User: The target is an aldo/keto reductase from Parablautia intestinalis.
Target sequence, possibly a single domain: METSLERLGLDYIDLMILHHSAPGSDVSAYQAMEQALTEGKLRSIGLSNYYTPDDFDRLVGETTITPALLQNETHPYHQSTEMKEHLRQYGTVLES
Starting nanobody, numbered sequentially: EVQLVESGGGLVQAGGSLRLSCVASGILSDDSFLAWYRQPPGNERDWVATILRRLVLYADSVKGRFTVSRDNAKNTLYLQMNSLEPEDTATYYCWDDNRMIWGQGTLVTVSS

Co-folded model of the target and the binder:
């Protein structure tokens, strides 16, 4: 039964990055990505456009698997250093 | 410059089916990270389904009833909705995660 998925050429996706699209809607999308990671369809999960520690902590607090990567644009100048330090507790890498 | 336009919404009885289309004015490819969201009246947008390459993910509330597909030649994302329930009543939006753009939405009303 699992053979059909393997034949579709989706052995895995190295990194799937969820962009912040709207509050509240991201948890269920992320949880579906967690299931895909558990099934070996993804190797890692990332986030993008989570500019405050509070937004990041909200998502992570409602989910199970810590994102490996946060990819933010460089516009919020005072957030990059503080966010990098904040992410150390999770082991999440910040990219700009 | 790139736009997404949803269509196919309407009024349908419970148990019925609809197919929604989302046509992109730009080129879609297998690397396009696309999703369907819906906004029930008076509520926030809820994630429905995602497609990236051959990976398709569904919210628990729609698994087994909804099917996402993509036709890159037509730059179109589809949502086939079967066994519709009144709780599926919402404005349905497509979302391009790569470009961070929303469509304008198409209303689906499911009557009991």
């Amino acid at each position: 039964m699992e053979t059909s998925l393997e034949r579709l050429g989706l052995d895995y996706i190295d990194l799937m990055i969820l962009h912040h699209s709207a509050p509240g809607s991201d948890v269920s999308a992320y949880q579906a990505m967690e299931q895909a990671l558990t099934e070996g369809k993804l190797r890692s999960i990332g986030l993008s456009n989570y500019y405050t520690p509070d937004d990041f902590d909200r998502l992570v607090g409602e989910t199970t698997i810590t994102p490996a990567l946060l990819q933010n644009e460089t516009h919020p100048y005072h957030q990059s250093t503080e966010m990098k330090e904040h992410l150390r507790q999770y082991g999440t890498v910040l990219e700009s | 410059e790139v736009q997404l336009v949803e269509s196919g919404g309407g009024l349908v009885q419970a148990g019925g089916s609809l197919r929604l289309s989302c046509v992109a004015s730009g080129i879609l490819s297998d690397d396009s990270f696309l999703a369907w969201y819906r906004q029930p009246p008076g509520n926030e947008r809820d994630w429905v389904a995602t497609i990236l390459r051959r990976l398709v993910l569904y919210a628990d509330s729609v698994k087994g009833r909804f099917t996402v597909s993509r036709d890159n030649a037509k730059n179109t994302l589809y949502l086939q909705m079967n066994s519709l329930e009144p709780e599926d009543t919402a404005t349905y939006y497509c979302w391009d995660d790569n470009r961070m753009i929303w469509g304008q939405g198409t209303l689906v009303t499911v009557s009991s």

Model: The structures and binding effects that follow, however plausible, are computed rather than measured.

User: The first mutant is R54Y/D97L/M100Q. The binder's R54, in CDR2, has no steady contact. In CDR3, D97 hydrogen-bonds to target H19, and M100 lies against H19 and N49. Is the prediction better, worse or a tie?

Model: Far worse. No reliable pose emerges. Disturbing both H19 contacts may contribute, but the three mutations can't be separated.

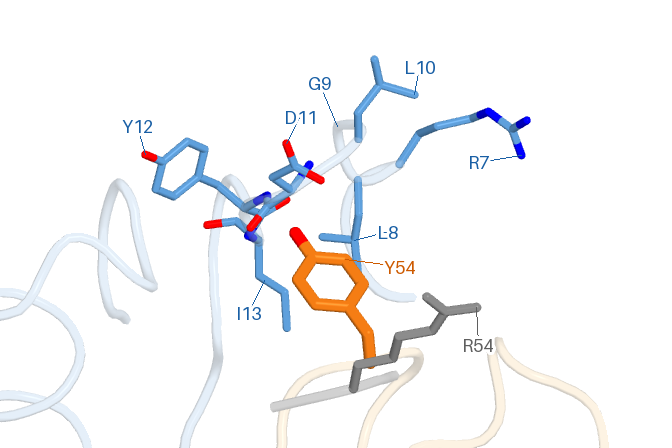
R54Y beside target residues R7 to I13, with the old side chain gray, the new one orange and the target blue. The close-ups each come from a single predicted structure, whose polar contacts are dashed; the discussion ignores those that don't recur across predictions.

User: In R54V/L55T/W95Y, the binder's L55 (CDR2) starts against target I13, M16, K41 and L42, and W95 (CDR3) against S21. Is this a weaker or stronger predicted partner?

Model: Much weaker, it appears, with no dependable placement. The shorter, polar threonine may cover that largely hydrophobic patch poorly, though it isn't the only change.

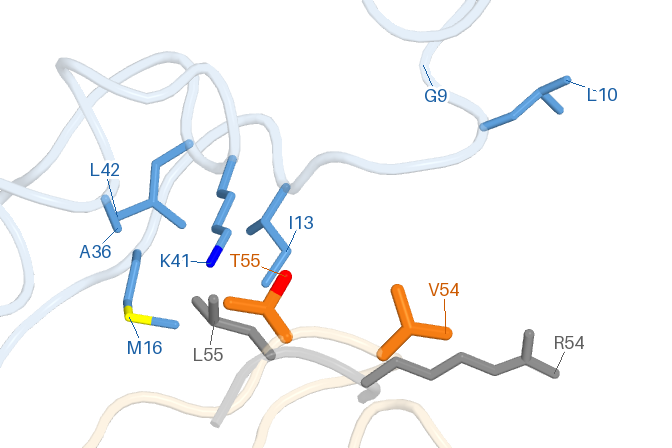
L55T and R54V near target L10, I13, M16, K41 and L42.

User: What is your verdict on W95F alone, at the binder's contact with target S21: a help, a hindrance or neither?

Model: Neither, really, as modelled, so W95 stays. Phenylalanine still meets S21. The binder's L57 gains target M16, while framework Y37 loses its hydrogen bond to S21. A smaller ring seems sufficient here.

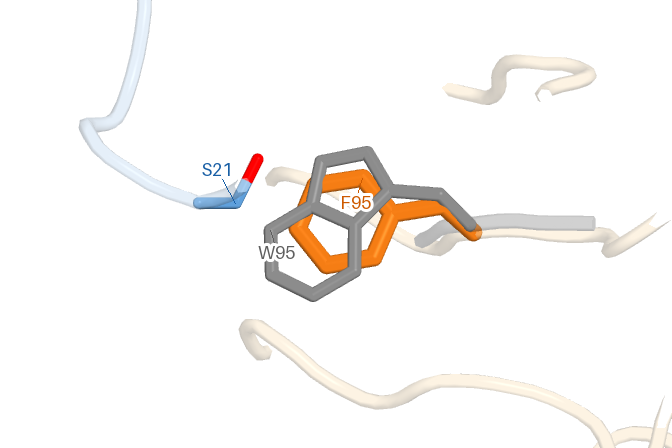
W95F beside target S21.

User: L55R alone replaces the binder leucine on target I13, M16, K41 and L42. Is it likely to harm binding?

Model: Yes, severe harm is predicted, and the pose becomes uncertain. Arginine probably brings an unwelcome positive charge onto hydrophobic side chains and close to K41.

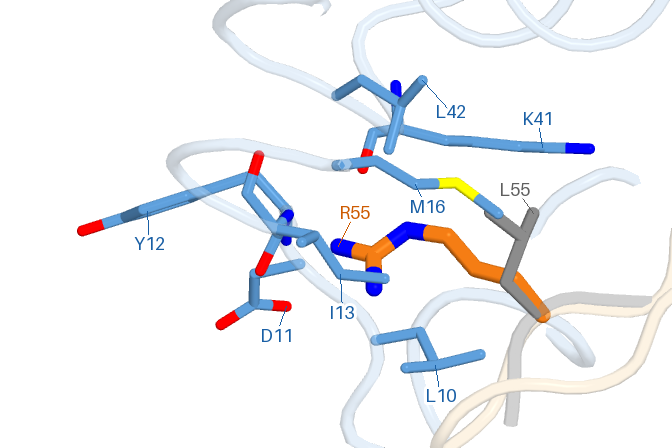
L55R laid onto the earlier design's pose, near target I13, M16, K41 and L42.

User: Consider F33H/L52F/L57Y. The binder's F33 (CDR1) touches target M16. In CDR2, L52 touches I13 and M16, and L57 meets the helix at A32 and M33. How would you tag the prediction?

Model: Far worse, without a trustworthy pose. Two rings may crowd spaces that suit leucine, although the histidine could also be responsible.

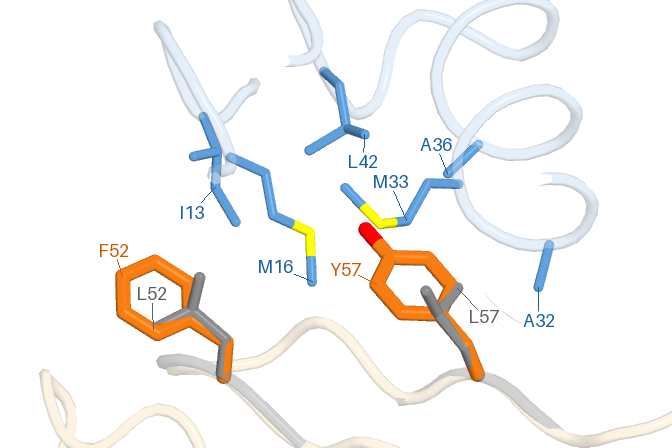
L57Y and L52F laid onto the earlier design's pose, near target I13, M16, A32 and M33.

User: R54E reverses the charge of a binder residue with no steady target contact. Weaker or stronger in the model?

Model: Apparently neither, so R54 remains. Glutamate finds no lasting contact either, which probably explains why the charge matters so little.

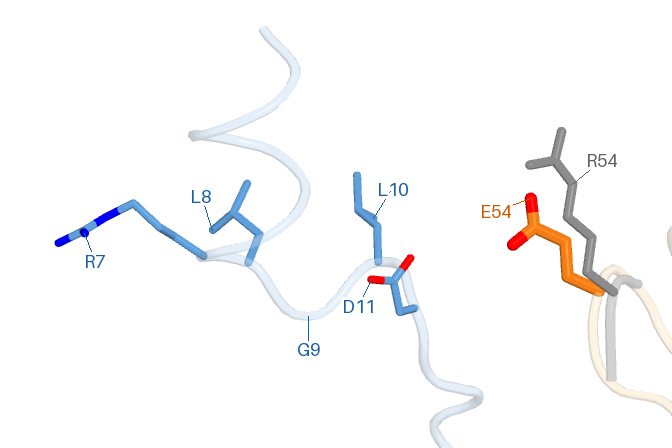
R54E near target residues R7 to D11.

User: F33E swaps the binder's ring on target M16 for an acid. Is it predicted to help or hinder?

Model: It helps, and this mutant becomes the running best. E33 still rests on M16, which gains the binder's L57 as a neighbor and loses L55. These contacts don't clearly explain the gain, but position 33 evidently needs no ring.

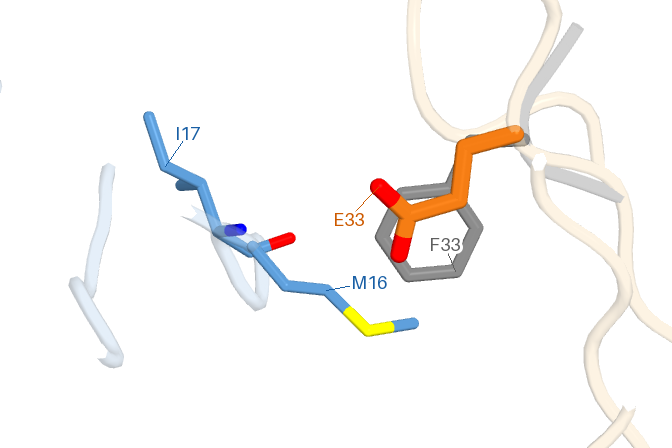
F33E beside target M16 and I17.

User: T50S/L52N/D97E goes onto that running best. The binder's T50 (CDR2) grazes target M16, L52 covers I13 and M16, and D97 hydrogen-bonds to H19. Is harm likely?

Model: Yes, a large predicted loss. E97 keeps the H19 bond and S50 still grazes M16, but N52 loses I13 and only skims M16, which E33 also leaves. Lost hydrophobic packing is the likeliest cause, though no mutation is isolated.

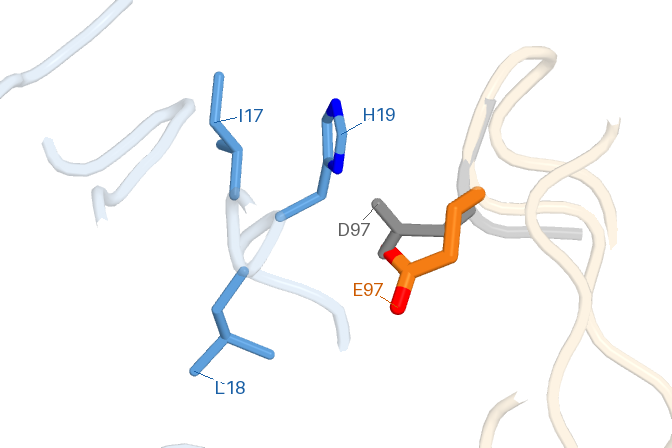
D97E beside target I17, L18 and H19.

User: L55G removes the binder side chain now touching target I13, K41 and L42. Better, worse or tied in the prediction?

Model: Far worse, with no convincing pose. Glycine leaves the patch uncovered and may loosen the loop. Together with L55R, this suggests the position needs nonpolar bulk.

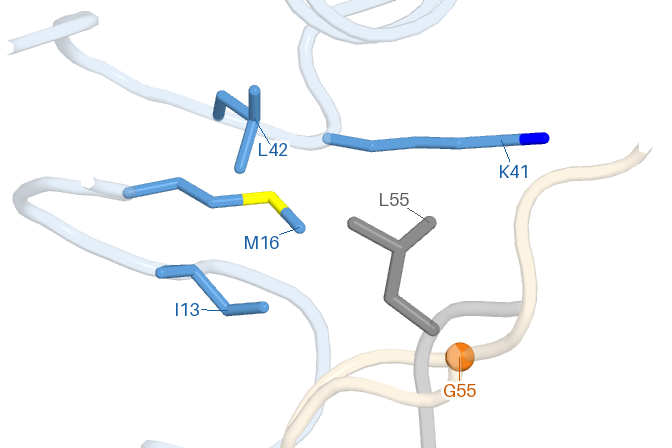
L55G laid onto the earlier design's pose, near target I13, M16, K41 and L42.

User: Take R54E/L55M/L57D. The binder's R54 brushes target L10, L55 sits on I13, K41 and L42, and L57 spans M16, A32 and M33. A weaker or stronger partner?

Model: Much weaker, the model suggests, and it cannot place the binder reliably. R54E was neutral earlier, so suspicion falls on the leucine replacements, especially a charged aspartate facing nonpolar residues.

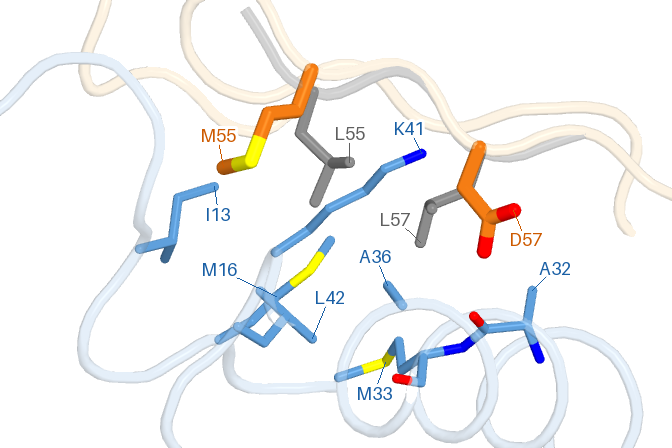
L55M and L57D laid onto the earlier design's pose, near target I13, M16, A32, M33 and L42.

User: In E33I/R53E/D97E, the binder's E33 starts on target M16, R53 (CDR2) just reaches Y12 and I13, and D97 bonds to H19. What is the predicted verdict?

Model: A major hindrance. The pose shifts, and E53 forms a salt bridge with target R7. However, I33 has no steady contact, and E97 touches H19 without the hydrogen bond while approaching the like-charged target E2. The binder's L52, Y37 and W95 lose M16, A22 and S21, respectively. One salt bridge seemingly cannot repay all that.

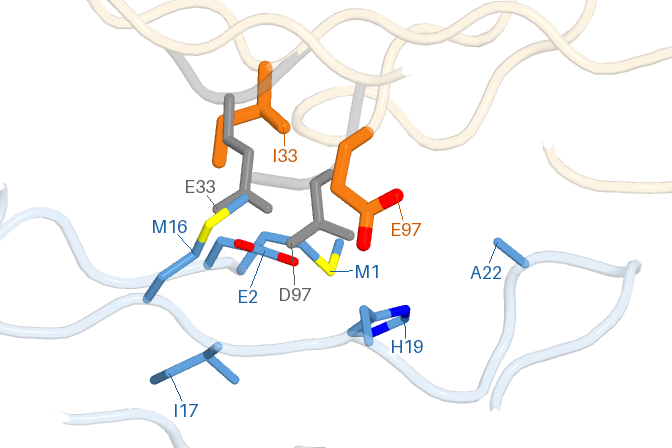
D97E and E33I near target E2, M16, I17 and H19.

User: W95F/D97T/M100G alters CDR3, where W95 meets target S21, D97 bonds to H19, and M100 touches H19 and N49. Is it likely to be harmful?

Model: No, it is predicted to be beneficial and becomes the running best, carrying F33E along. F95 contacts both H19 and S21, T97 rests on target I17, and G100 only grazes H19. The binder's E33 gains a hydrogen bond to the I17 backbone, while T50 settles on M16 and R53 on I13. Smaller side chains may let the binder sit closer to the target's strand. W95F alone was a tie, so the credit stays with the combination.

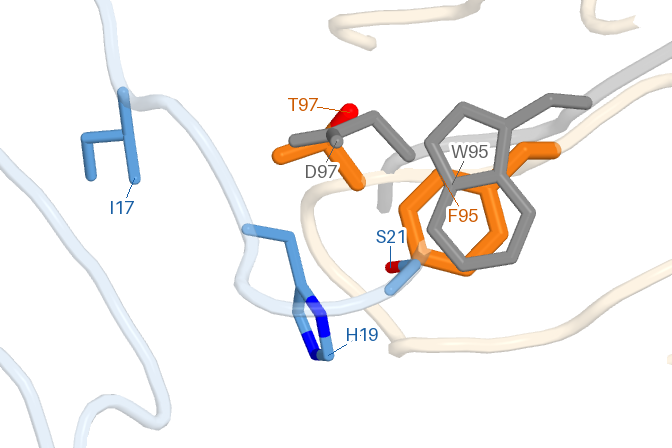
W95F and D97T beside target I17, H19 and S21.

User: G100T adds a side chain where the binder only grazes target H19. Which tag does the prediction get?

Model: A tie, so G100 stays. T100 makes fuller contact with H19, but the binder's F95 loses S21, and the two changes may cancel.

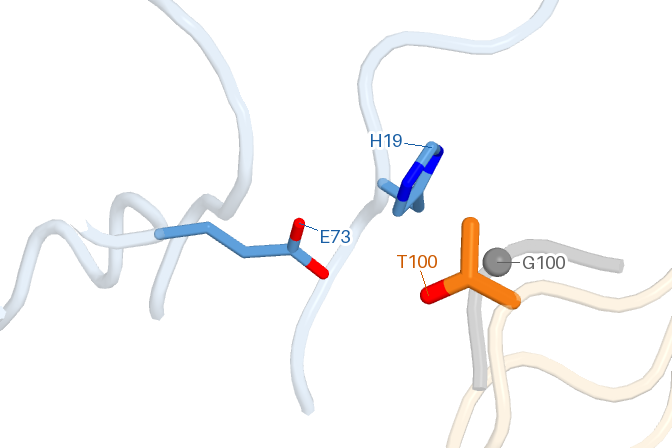
G100T near target H19 and E73.

User: With E33Q/R53T/L57M, the binder residues at stake are E33, bonded to the target's I17 backbone, R53 on I13, and L57 on M16, A32 and M33. Weaker or stronger, as computed?

Model: Far weaker, with no credible pose. Glutamine and methionine are mild substitutions, so these contacts may depend on exact charge or shape, but the culprit is unclear.

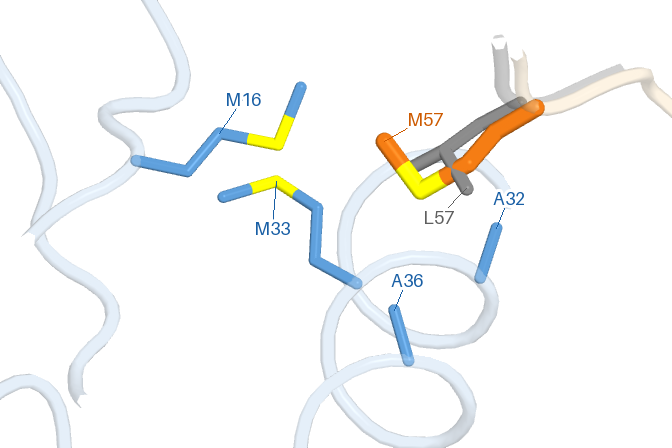
L57M near target M16, A32, M33 and A36.

User: How about L52E/R54F/L57Y? The binder's L52 covers target I13 and M16, R54 brushes D11, and L57 lies on M16, A32 and M33. Help, hindrance or neither?

Model: A large predicted hindrance, and the placement is again unreliable. An acid probably suits I13 and M16 badly, and tyrosine may crowd the helix, though neither is tested alone.

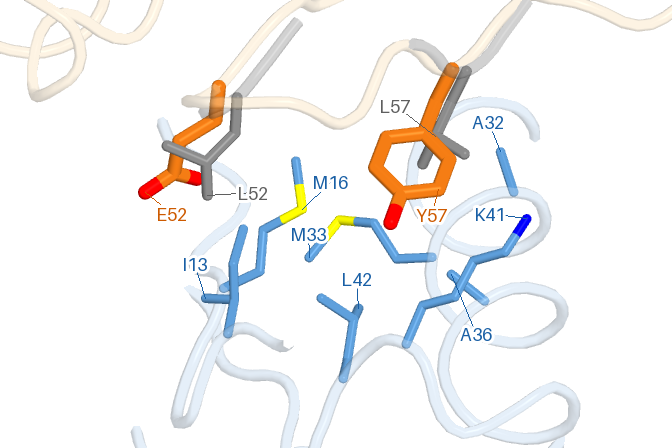
L57Y and L52E near target I13, M16, A32 and M33.

User: E33T/L55Q/T97Y changes the binder's E33 and T97, both on target I17, and L55, on I13 and K41. Is binding likely to suffer?

Model: Yes, heavily in the prediction, which yields no firm pose. T33 may be too short for the backbone bond, Q55 too polar or Y97 too bulky.

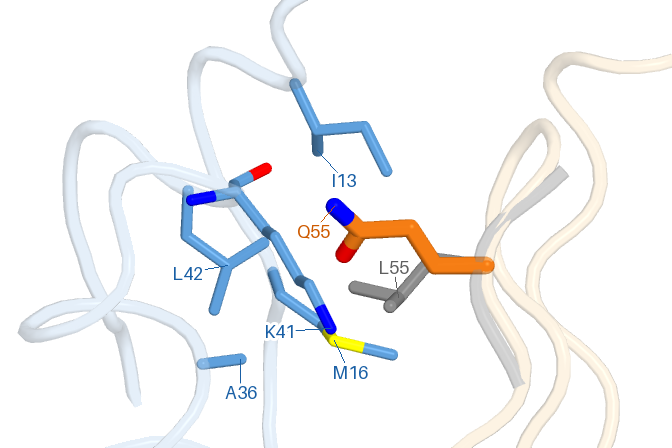
L55Q laid onto the earlier design's pose, near target I13, M16, K41 and L42.

User: In L52F/R54Y/L55M, the binder's L52 starts on target I13 and M16, R54 at the edge of D11, and L55 on I13 and K41. Is the prediction better, worse or a tie?

Model: Far worse, despite new contacts. F52 keeps I13 and M16, and M55 touches I13, M16 and L42. Y54 lies along target L10 to I13, hydrogen-bonding to the backbone of D11 and Y12, and T97 gains H19. Yet E33 loses its I17 backbone bond. That loss may matter, but the contacts don't fully explain so large a drop.

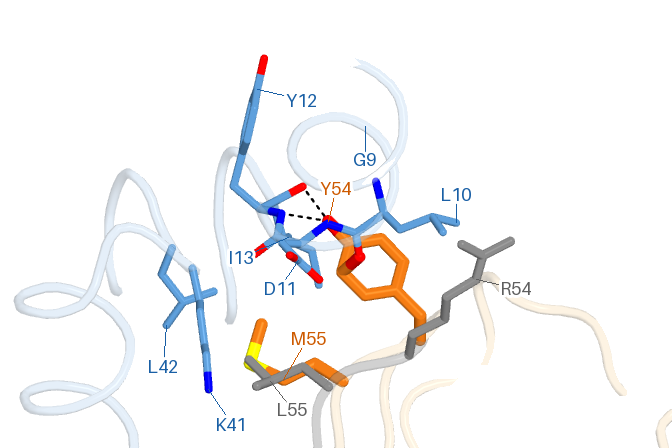
L55M and R54Y near target L10 to I13, K41 and L42.

User: Which design comes out best overall, and what does this target want?

Model: The best is F33E/W95F/D97T/M100G, predicted to be far better than the start, with a moderately confident interface.

Final sequence: EVQLVESGGGLVQAGGSLRLSCVASGILSDDSELAWYRQPPGNERDWVATILRRLVLYADSVKGRFTVSRDNAKNTLYLQMNSLEPEDTATYYCFDTNRGIWGQGTLVTVSS

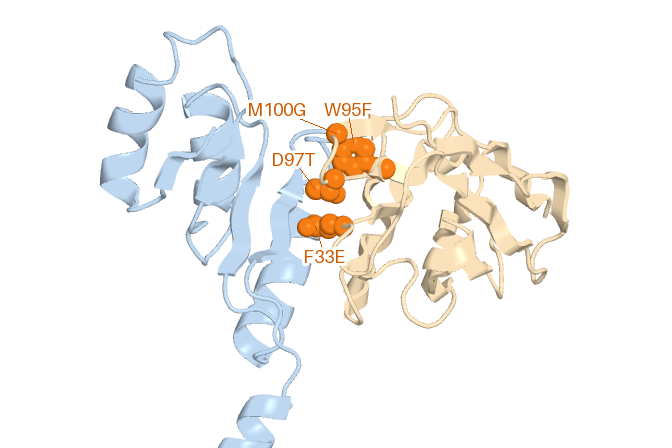
The whole final complex, with the target pale blue, the binder pale orange and side chains that differ from the start as orange spheres.

The predictions favor three leucines in the binder's CDR2: L52 on target I13 and M16, L55 on I13 and K41, and L57 on M16, A32 and M33. Every mutant altering one fares far worse, even with methionine or phenylalanine, although only position 55 is tested alone. The binder's T50 and R53 border this patch. In the framework, W47 lies on the target helix at S28, A29 and A32, with Y37 on A22 and W102 on S21; these three are never varied.

Along the target's strand, the predictions favor glutamate at binder position 33, reaching the I17 backbone, and a compact CDR3, with F95 on H19 and S21, T97 on I17, and glycine or threonine at 100. Position 54 accepts arginine or glutamate on the starting design. The changes they disfavor are adding charge or removing bulk at the leucines, and chasing peripheral salt bridges or hydrogen bonds at the expense of the central contacts.